Interviewer: The target is the N terminus of bacterial HPr serine kinase: MNLKEICEVIGAKVVCGEKLLGTEIEFAFSSDLMSDVLTVQCDNLLLITGLTNLQAIRTAEMSDIPCVLFVRNKPITDEMIELAEESDIVVLQSTRSLFFVTGELYKVGLKPVY

The starting antibody Fv is: VH: QVQLQESGPGLVKPSETLSLTCTVSGFPVGKNDWHWVRQAPGKGLEWLGVIEGYEETHYNTPFTSRLTISVDTSKNQFSLKLSSVTAADTAVYYCARSRVKSFAHWGQGTLVTVSS VL: EIVLTQSPDFQSVTPKEKVTITCRASQSVHLVLHWYQQKPDQSPKLLIKHASYLHSGIPSRFSGSGSGTDFTLTINSLEAEDAATYYCQQGFVYPWTFGQGTKLEIK

Predicted starting complex, target first:
Amino acid sequence: MNLKEICEVIGAKVVCGEKLLGTEIEFAFSSDLMSDVLTVQCDNLLLITGLTNLQAIRTAEMSDIPCVLFVRNKPITDEMIELAEESDIVVLQSTRSLFFVTGELYKVGLKPVY
Amino acid sequence: QVQLQESGPGLVKPSETLSLTCTVSGFPVGKNDWHWVRQAPGKGLEWLGVIEGYEETHYNTPFTSRLTISVDTSKNQFSLKLSSVTAADTAVYYCARSRVKSFAHWGQGTLVTVSS
Amino acid sequence: EIVLTQSPDFQSVTPKEKVTITCRASQSVHLVLHWYQQKPDQSPKLLIKHASYLHSGIPSRFSGSGSGTDFTLTINSLEAEDAATYYCQQGFVYPWTFGQGTKLEIK
Repeated sequence: MNLKEICEVIGAKVVCGEKLLGTEIEFAFSSDLMSDVLTVQCDNLLLITGLTNLQAIRTAEMSDIPCVLFVRNKPITDEMIELAEESDIVVLQSTRSLFFVTGELYKVGLKPVY
Repeated sequence: QVQLQESGPGLVKPSETLSLTCTVSGFPVGKNDWHWVRQAPGKGLEWLGVIEGYEETHYNTPFTSRLTISVDTSKNQFSLKLSSVTAADTAVYYCARSRVKSFAHWGQGTLVTVSS
Repeated sequence: EIVLTQSPDFQSVTPKEKVTITCRASQSVHLVLHWYQQKPDQSPKLLIKHASYLHSGIPSRFSGSGSGTDFTLTINSLEAEDAATYYCQQGFVYPWTFGQGTKLEIK
């Protein structure tokens, strides 16, 4: 399932990385704790988080995570967008809660990391 | 490029065990979802079961007592054993890989005939 | 177990006509419903994934729609090479199941 399809399933907005929406995703990890995210080694991973700050983008960069989905419609700063674009990270935004987004993507078959 | 190839005897006697191997190339067999699907002559597709990436298995209800699916990471293979076969088990057997609940990769299929 | 019922079982069709095949699930499968094409002596080929998403390399004359329990595969302007048997498959809950198939033949 690619990122364009994922956006349509959950009604998410593309903040940046539109040219990379063909990227295939197989796994998802939902956490607001970036120290846990750093322990994950998983290709084709979608990070789902309510921690809307630069650290989340840096964590994705460090872990080679191709996409971060921010929930609860928290504002995404220009600095976050610039870093994500420099690192070829797609940034998605949802107005919905972490549980809603995670649950919907789990139902359609994205796998847990563990 | 993922490729799947079924192998095993084409003829099995009634009451014996049907044993097939699927050889996987172009991708490691570990931590993937590998399925067996069969099709009796002139009939539809029937899902038999899966071995998931942590070797958890799920079998279709009629087969829970007769079916074993296993993985051999050293040979990059997964296998099917179906015990106590009858003529009703005559079919083309497919191995398949699932990604996000669908089957994009299939073996070419192998006919297994159960006959005396 | 979720039973998938396809309609029709068989249809004889003329090239360039529009063909519609339906799949009804005995209980909701959300979007986890996929369509396959199978030609004689060949493995099934994935056409449509998650109700409506065209698999890579599949011609745009194929489309899918539906959610929950009612799903449709559409072939706009049928071509001779589309003569095959078509199956729906649900992957929402184990055991995974297939529809009984719909055979399309060319007149």

Designer: All structures and outcomes here are computed predictions, with no experimental measurement behind them.

Interviewer: Numbering each chain sequentially, does heavy aspartate 33 to serine give better affinity than the starting design has?

Designer: No, predicted affinity is poorer. Neither version has a reliable placement on the target, so contacts cannot explain the drop. The starting design remains the baseline.

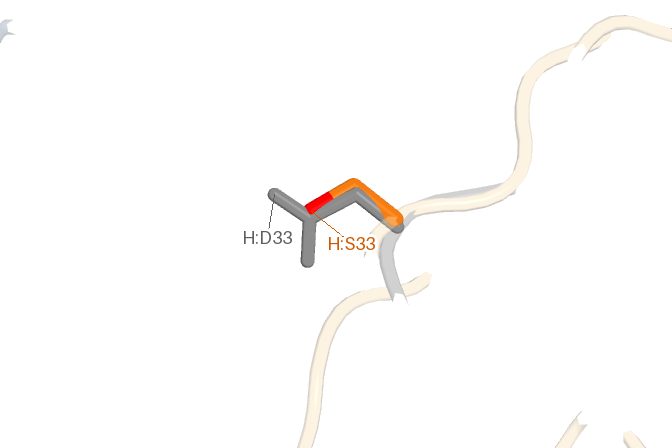
Heavy aspartate 33 to serine, with the old binder laid onto the new pose, the old side chain gray and the new one orange; target residues, blue in close-ups, are too distant to draw. These views use one predicted model apiece and draw its polar contacts as dashes; the text follows the consensus of the predictions, so the two can differ.

Interviewer: How would light tyrosine 53 to arginine change the interaction?

Designer: It is predicted to weaken it. An aromatic ring in CDR-L2 gives way to a flexible, positive side chain, but the binding position is uncertain with either.

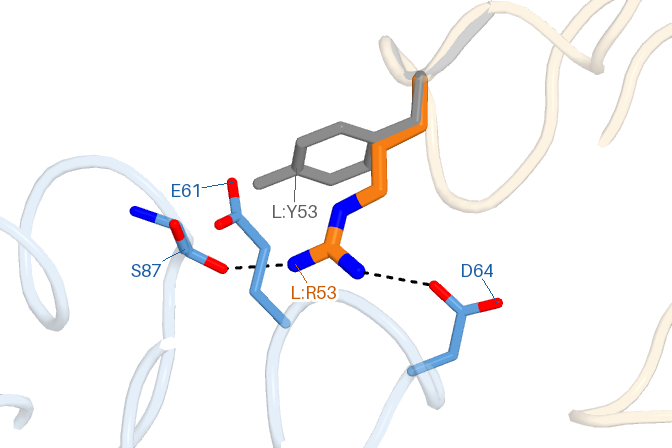
Light tyrosine 53 to arginine, with the old binder laid onto the new pose and target Glu61, Asp64 and Ser87 shown.

Interviewer: Where does the heavy valine 100 to threonine variant land relative to the baseline?

Designer: Below it in the predictions. Threonine keeps the branched shape in CDR-H3 and adds polarity, though there are no dependable contacts to compare.

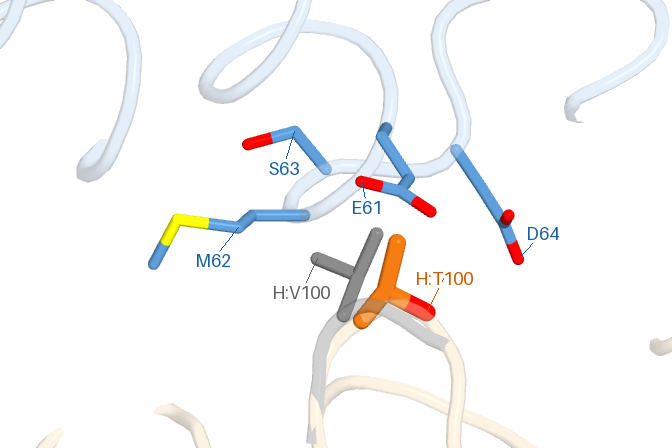
Heavy valine 100 to threonine, with the old binder laid onto the new pose and target Glu61, Met62, Ser63 and Asp64 shown.

Interviewer: Does light histidine 30 to aspartate improve affinity?

Designer: No, computed affinity falls. The mutation puts a negative charge in CDR-L1, but with both complexes unresolved, I cannot say what that charge meets.

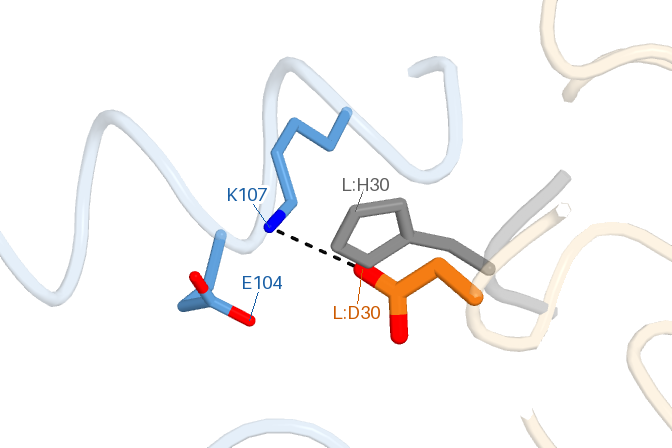
Light histidine 30 to aspartate, with target Glu104 and Lys107.

Interviewer: What would light leucine 31 to tyrosine do to the interaction?

Designer: It is expected to weaken it. This neighbouring position gains a ring and a hydroxyl, and the binder still finds no convincing placement.

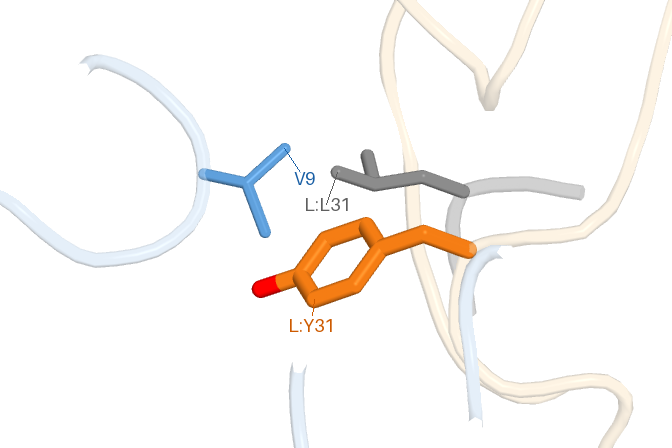
Light leucine 31 to tyrosine, with target Val9.

Interviewer: Where does heavy lysine 101 to arginine rank?

Designer: Below the baseline, as modelled. Arginine keeps the positive charge in CDR-H3 and spreads it over a broader tip. Neither structure is certain enough to show why that matters.

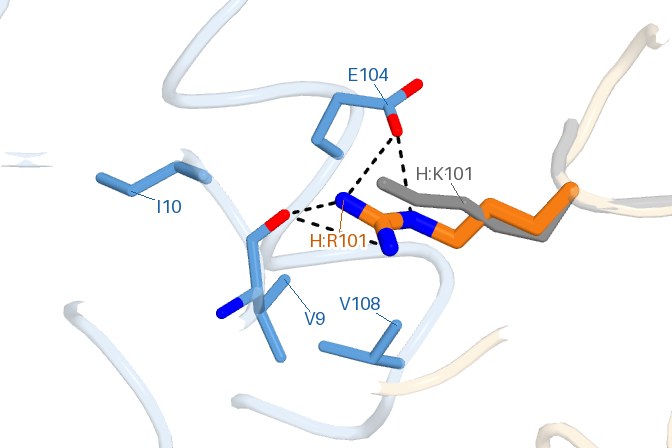
Heavy lysine 101 to arginine, with the old binder laid onto the new pose and target Val9, Ile10, Glu104 and Val108 shown.

Interviewer: Does heavy arginine 99 to glutamine give better affinity?

Designer: No, poorer predicted affinity. Glutamine drops the charge and can still form hydrogen bonds, but no partners can be assigned before or after. The baseline is still the starting design.

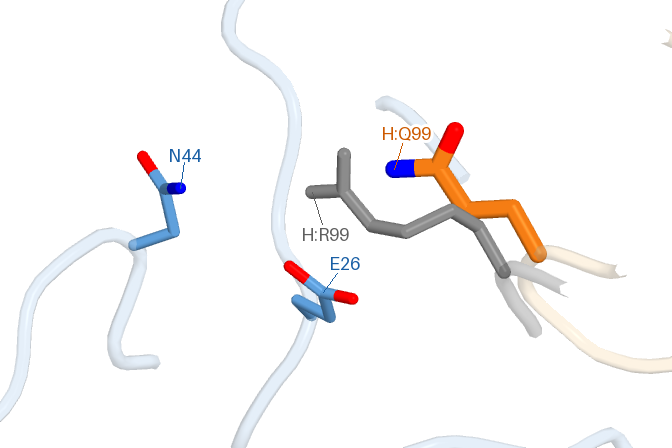
Heavy arginine 99 to glutamine, with target Glu26 and Asn44.

Interviewer: How would heavy glycine 53 to tyrosine change the interaction?

Designer: It is predicted to strengthen it greatly. With glycine at this CDR-H2 position, the binder has no trustworthy placement. With tyrosine it has one, and the new ring rests against Phe27 on a target strand.

Glycine has no side chain to bury and leaves a loop flexible, so I infer that the aromatic contact supplies an anchor, perhaps steadying the loop too. This variant becomes the baseline.

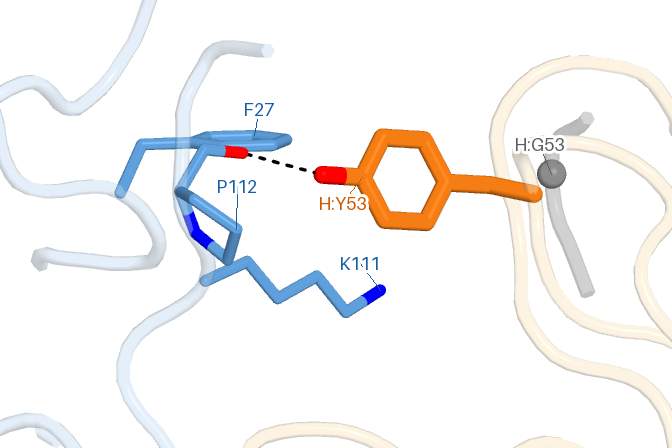
Heavy glycine 53 to tyrosine, with target Phe27, Lys111 and Pro112.

Interviewer: Where does heavy valine 100 to leucine land against that baseline?

Designer: Far below it in the predictions. Heavy Val100 sits against the target's loop residues Met1 and Gly109, whereas with leucine the binding position becomes uncertain. Both side chains are hydrophobic, so the likely problem is fit: leucine is longer and branches farther from the backbone.

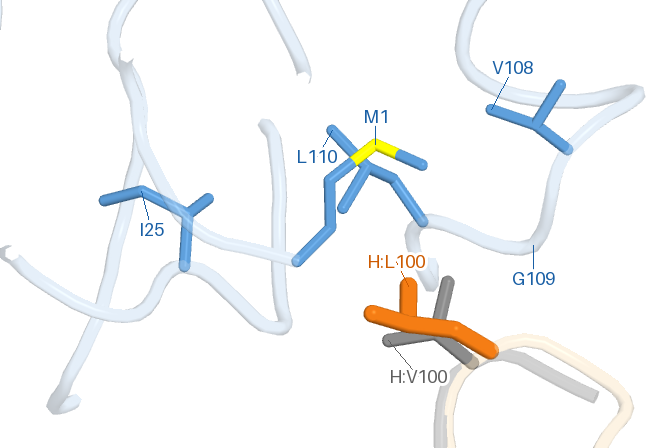
Heavy valine 100 to leucine, with target Met1, Ile25, Val108, Gly109 and Leu110.

Interviewer: Does light phenylalanine 92 to isoleucine improve affinity?

Designer: No, modelled affinity is poorer. In CDR-L3, phenylalanine lies against Lys107 on a target helix, while isoleucine only grazes it. A flat ring probably covers the lysine's long hydrocarbon stem better. Heavy Lys101 gains a hydrogen bond to the backbone of target Lys107, apparently too little to compensate.

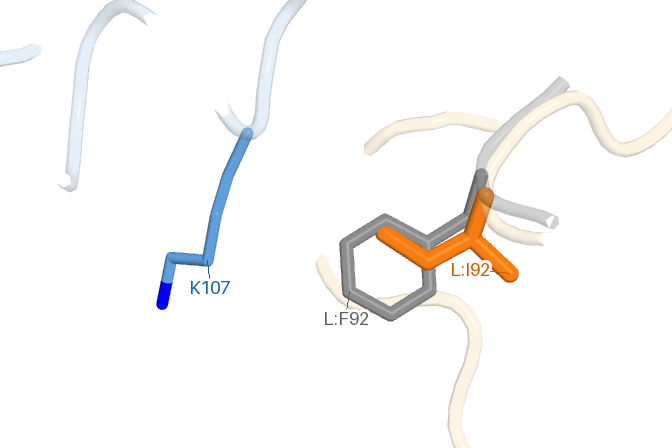
Light phenylalanine 92 to isoleucine, with target Lys107.

Interviewer: How would light phenylalanine 92 to glutamate affect the interaction?

Designer: It is expected to weaken it severely. The ring that meets target Lys107 is gone, and the complex is no longer well defined. Glutamate could in principle pair with lysine, but exposed salt bridges often contribute little. Both mutations here suggest that the ring's packing surface is what counts.

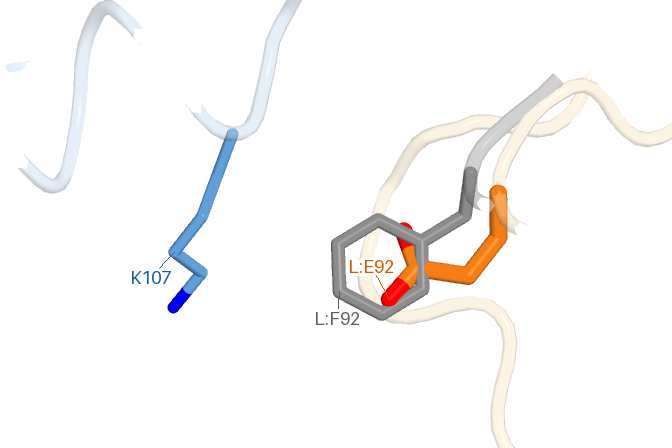
Light phenylalanine 92 to glutamate, with target Lys107.

Interviewer: Where does the heavy tyrosine 53 to valine variant rank?

Designer: Far below the baseline, as computed. Tyrosine contacts target Phe27, while valine, like glycine, leaves the placement in doubt. A small hydrophobic group seems insufficient, probably because it lacks the ring's reach and breadth.

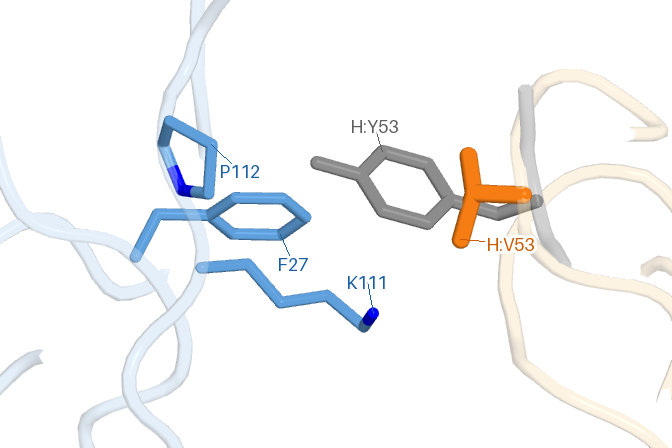
Heavy tyrosine 53 to valine, with target Phe27, Lys111 and Pro112.

Interviewer: Does light valine 32 to isoleucine give better affinity?

Designer: No, predicted affinity is much poorer. This CDR-L1 valine nestles against Val108 on a target helix, and with isoleucine no reliable arrangement emerges. One extra carbon may crowd the site, though the contacts do not establish a clash. The baseline still carries only heavy glycine 53 to tyrosine.

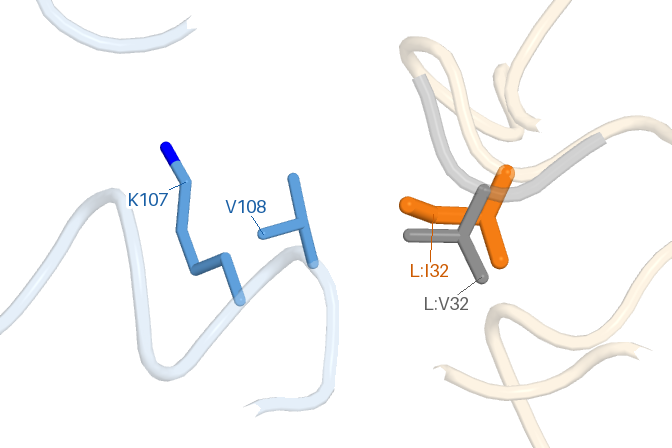
Light valine 32 to isoleucine, with target Lys107 and Val108.

Interviewer: How would heavy arginine 99 to tyrosine change the interaction?

Designer: It is predicted to strengthen it. Arginine in CDR-H3 forms a salt bridge with target Glu26. Tyrosine instead leans on Glu26 and makes hydrogen bonds to target Glu24 and the backbones of target Met1 and Ile25. Its rigid ring plausibly holds the hydroxyl among these partners, a geometry glutamine cannot copy, although that mutation belongs to the earlier baseline.

Other contacts shift and may contribute. Heavy Tyr54 gains packing and a backbone hydrogen bond with target Tyr114, and heavy Arg97 takes up a salt bridge with target Glu26. Light Val32 loses its contact with target Val108. This variant is the new baseline.

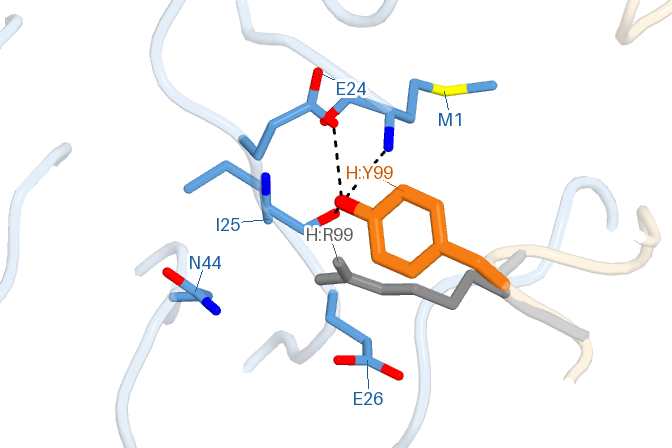
Heavy arginine 99 to tyrosine, with target Met1, Glu24, Ile25, Glu26 and Asn44.

Interviewer: Where does light tyrosine 53 to phenylalanine land?

Designer: Above the baseline in the predictions. Tyrosine lies along Glu5 and Glu8 of a target helix and forms a hydrogen bond to Glu8. Phenylalanine gives up that bond, keeps both packing contacts and adds target Val9.

I infer that the added hydrophobic contact outweighs a hydrogen bond that competes with water. The earlier loss with arginine also fits a preference for a ring here. The mutation is carried forward.

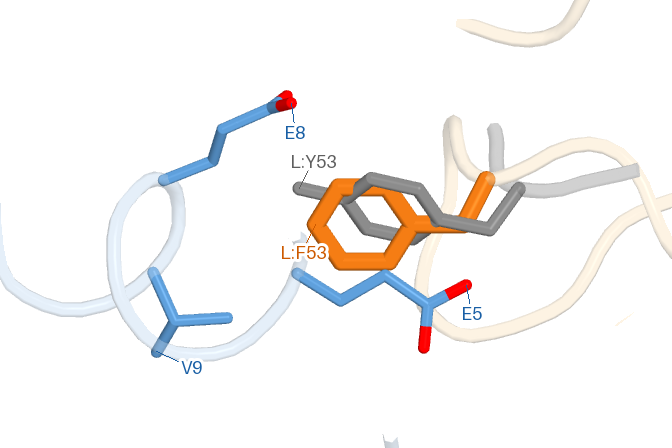
Light tyrosine 53 to phenylalanine, with target Glu5, Glu8 and Val9.

Interviewer: Which variant is best overall?

Designer: The one combining heavy glycine 53 to tyrosine, heavy arginine 99 to tyrosine and light tyrosine 53 to phenylalanine. It is predicted to bind far better than the start, with a confidently modelled interface.

Its sequence is: VH: QVQLQESGPGLVKPSETLSLTCTVSGFPVGKNDWHWVRQAPGKGLEWLGVIEYYEETHYNTPFTSRLTISVDTSKNQFSLKLSSVTAADTAVYYCARSYVKSFAHWGQGTLVTVSS VL: EIVLTQSPDFQSVTPKEKVTITCRASQSVHLVLHWYQQKPDQSPKLLIKHASFLHSGIPSRFSGSGSGTDFTLTINSLEAEDAATYYCQQGFVYPWTFGQGTKLEIK

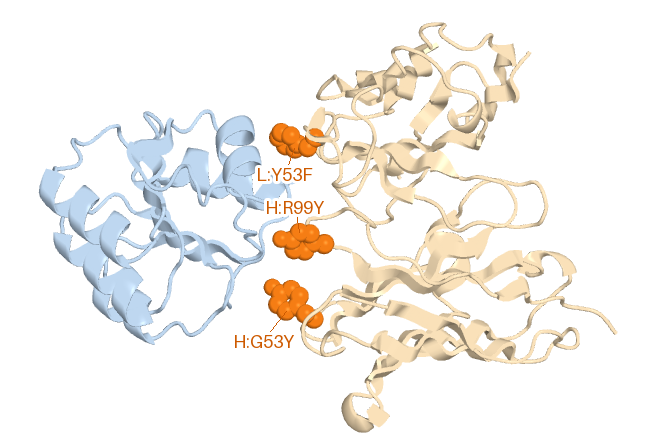
The whole final complex, with the target pale blue, the binder pale orange and side chains that differ from the start as orange spheres.

Interviewer: What does this target want from a binder?

Designer: The predictions favor well-placed aromatic rings. On the heavy chain, they favor tyrosines that combine packing with backbone hydrogen bonds. In the final complex, heavy Tyr53 rests against target Phe27 and Lys111 and bonds to the backbone of Pro112, while heavy Tyr99 engages target Met1 and Glu24 through Glu26. On the light chain, they favor phenylalanine against the helices: Phe53 on target Glu5, Glu8 and Val9, and Phe92 on target Lys107. A compact valine suits heavy position 100, against target Met1 and Gly109.

Salt bridges join heavy Asp33 to target Lys111 and light framework Lys49 to target Glu5. Heavy Tyr54 bonds to the backbone of target Val113, and heavy Lys101 touches target Gly109. Light His30 meets target Lys107, while light His50 contacts target Met1 and Val108. No variant tests light Lys49, light His50 or heavy Tyr54, so their roles rest on the modelled structure alone.

The predictions disfavor replacing the rings with smaller aliphatic or charged side chains, even opposite a complementary charge. They also argue against enlarging heavy Val100 or light Val32, where seemingly conservative mutations bring large computed losses.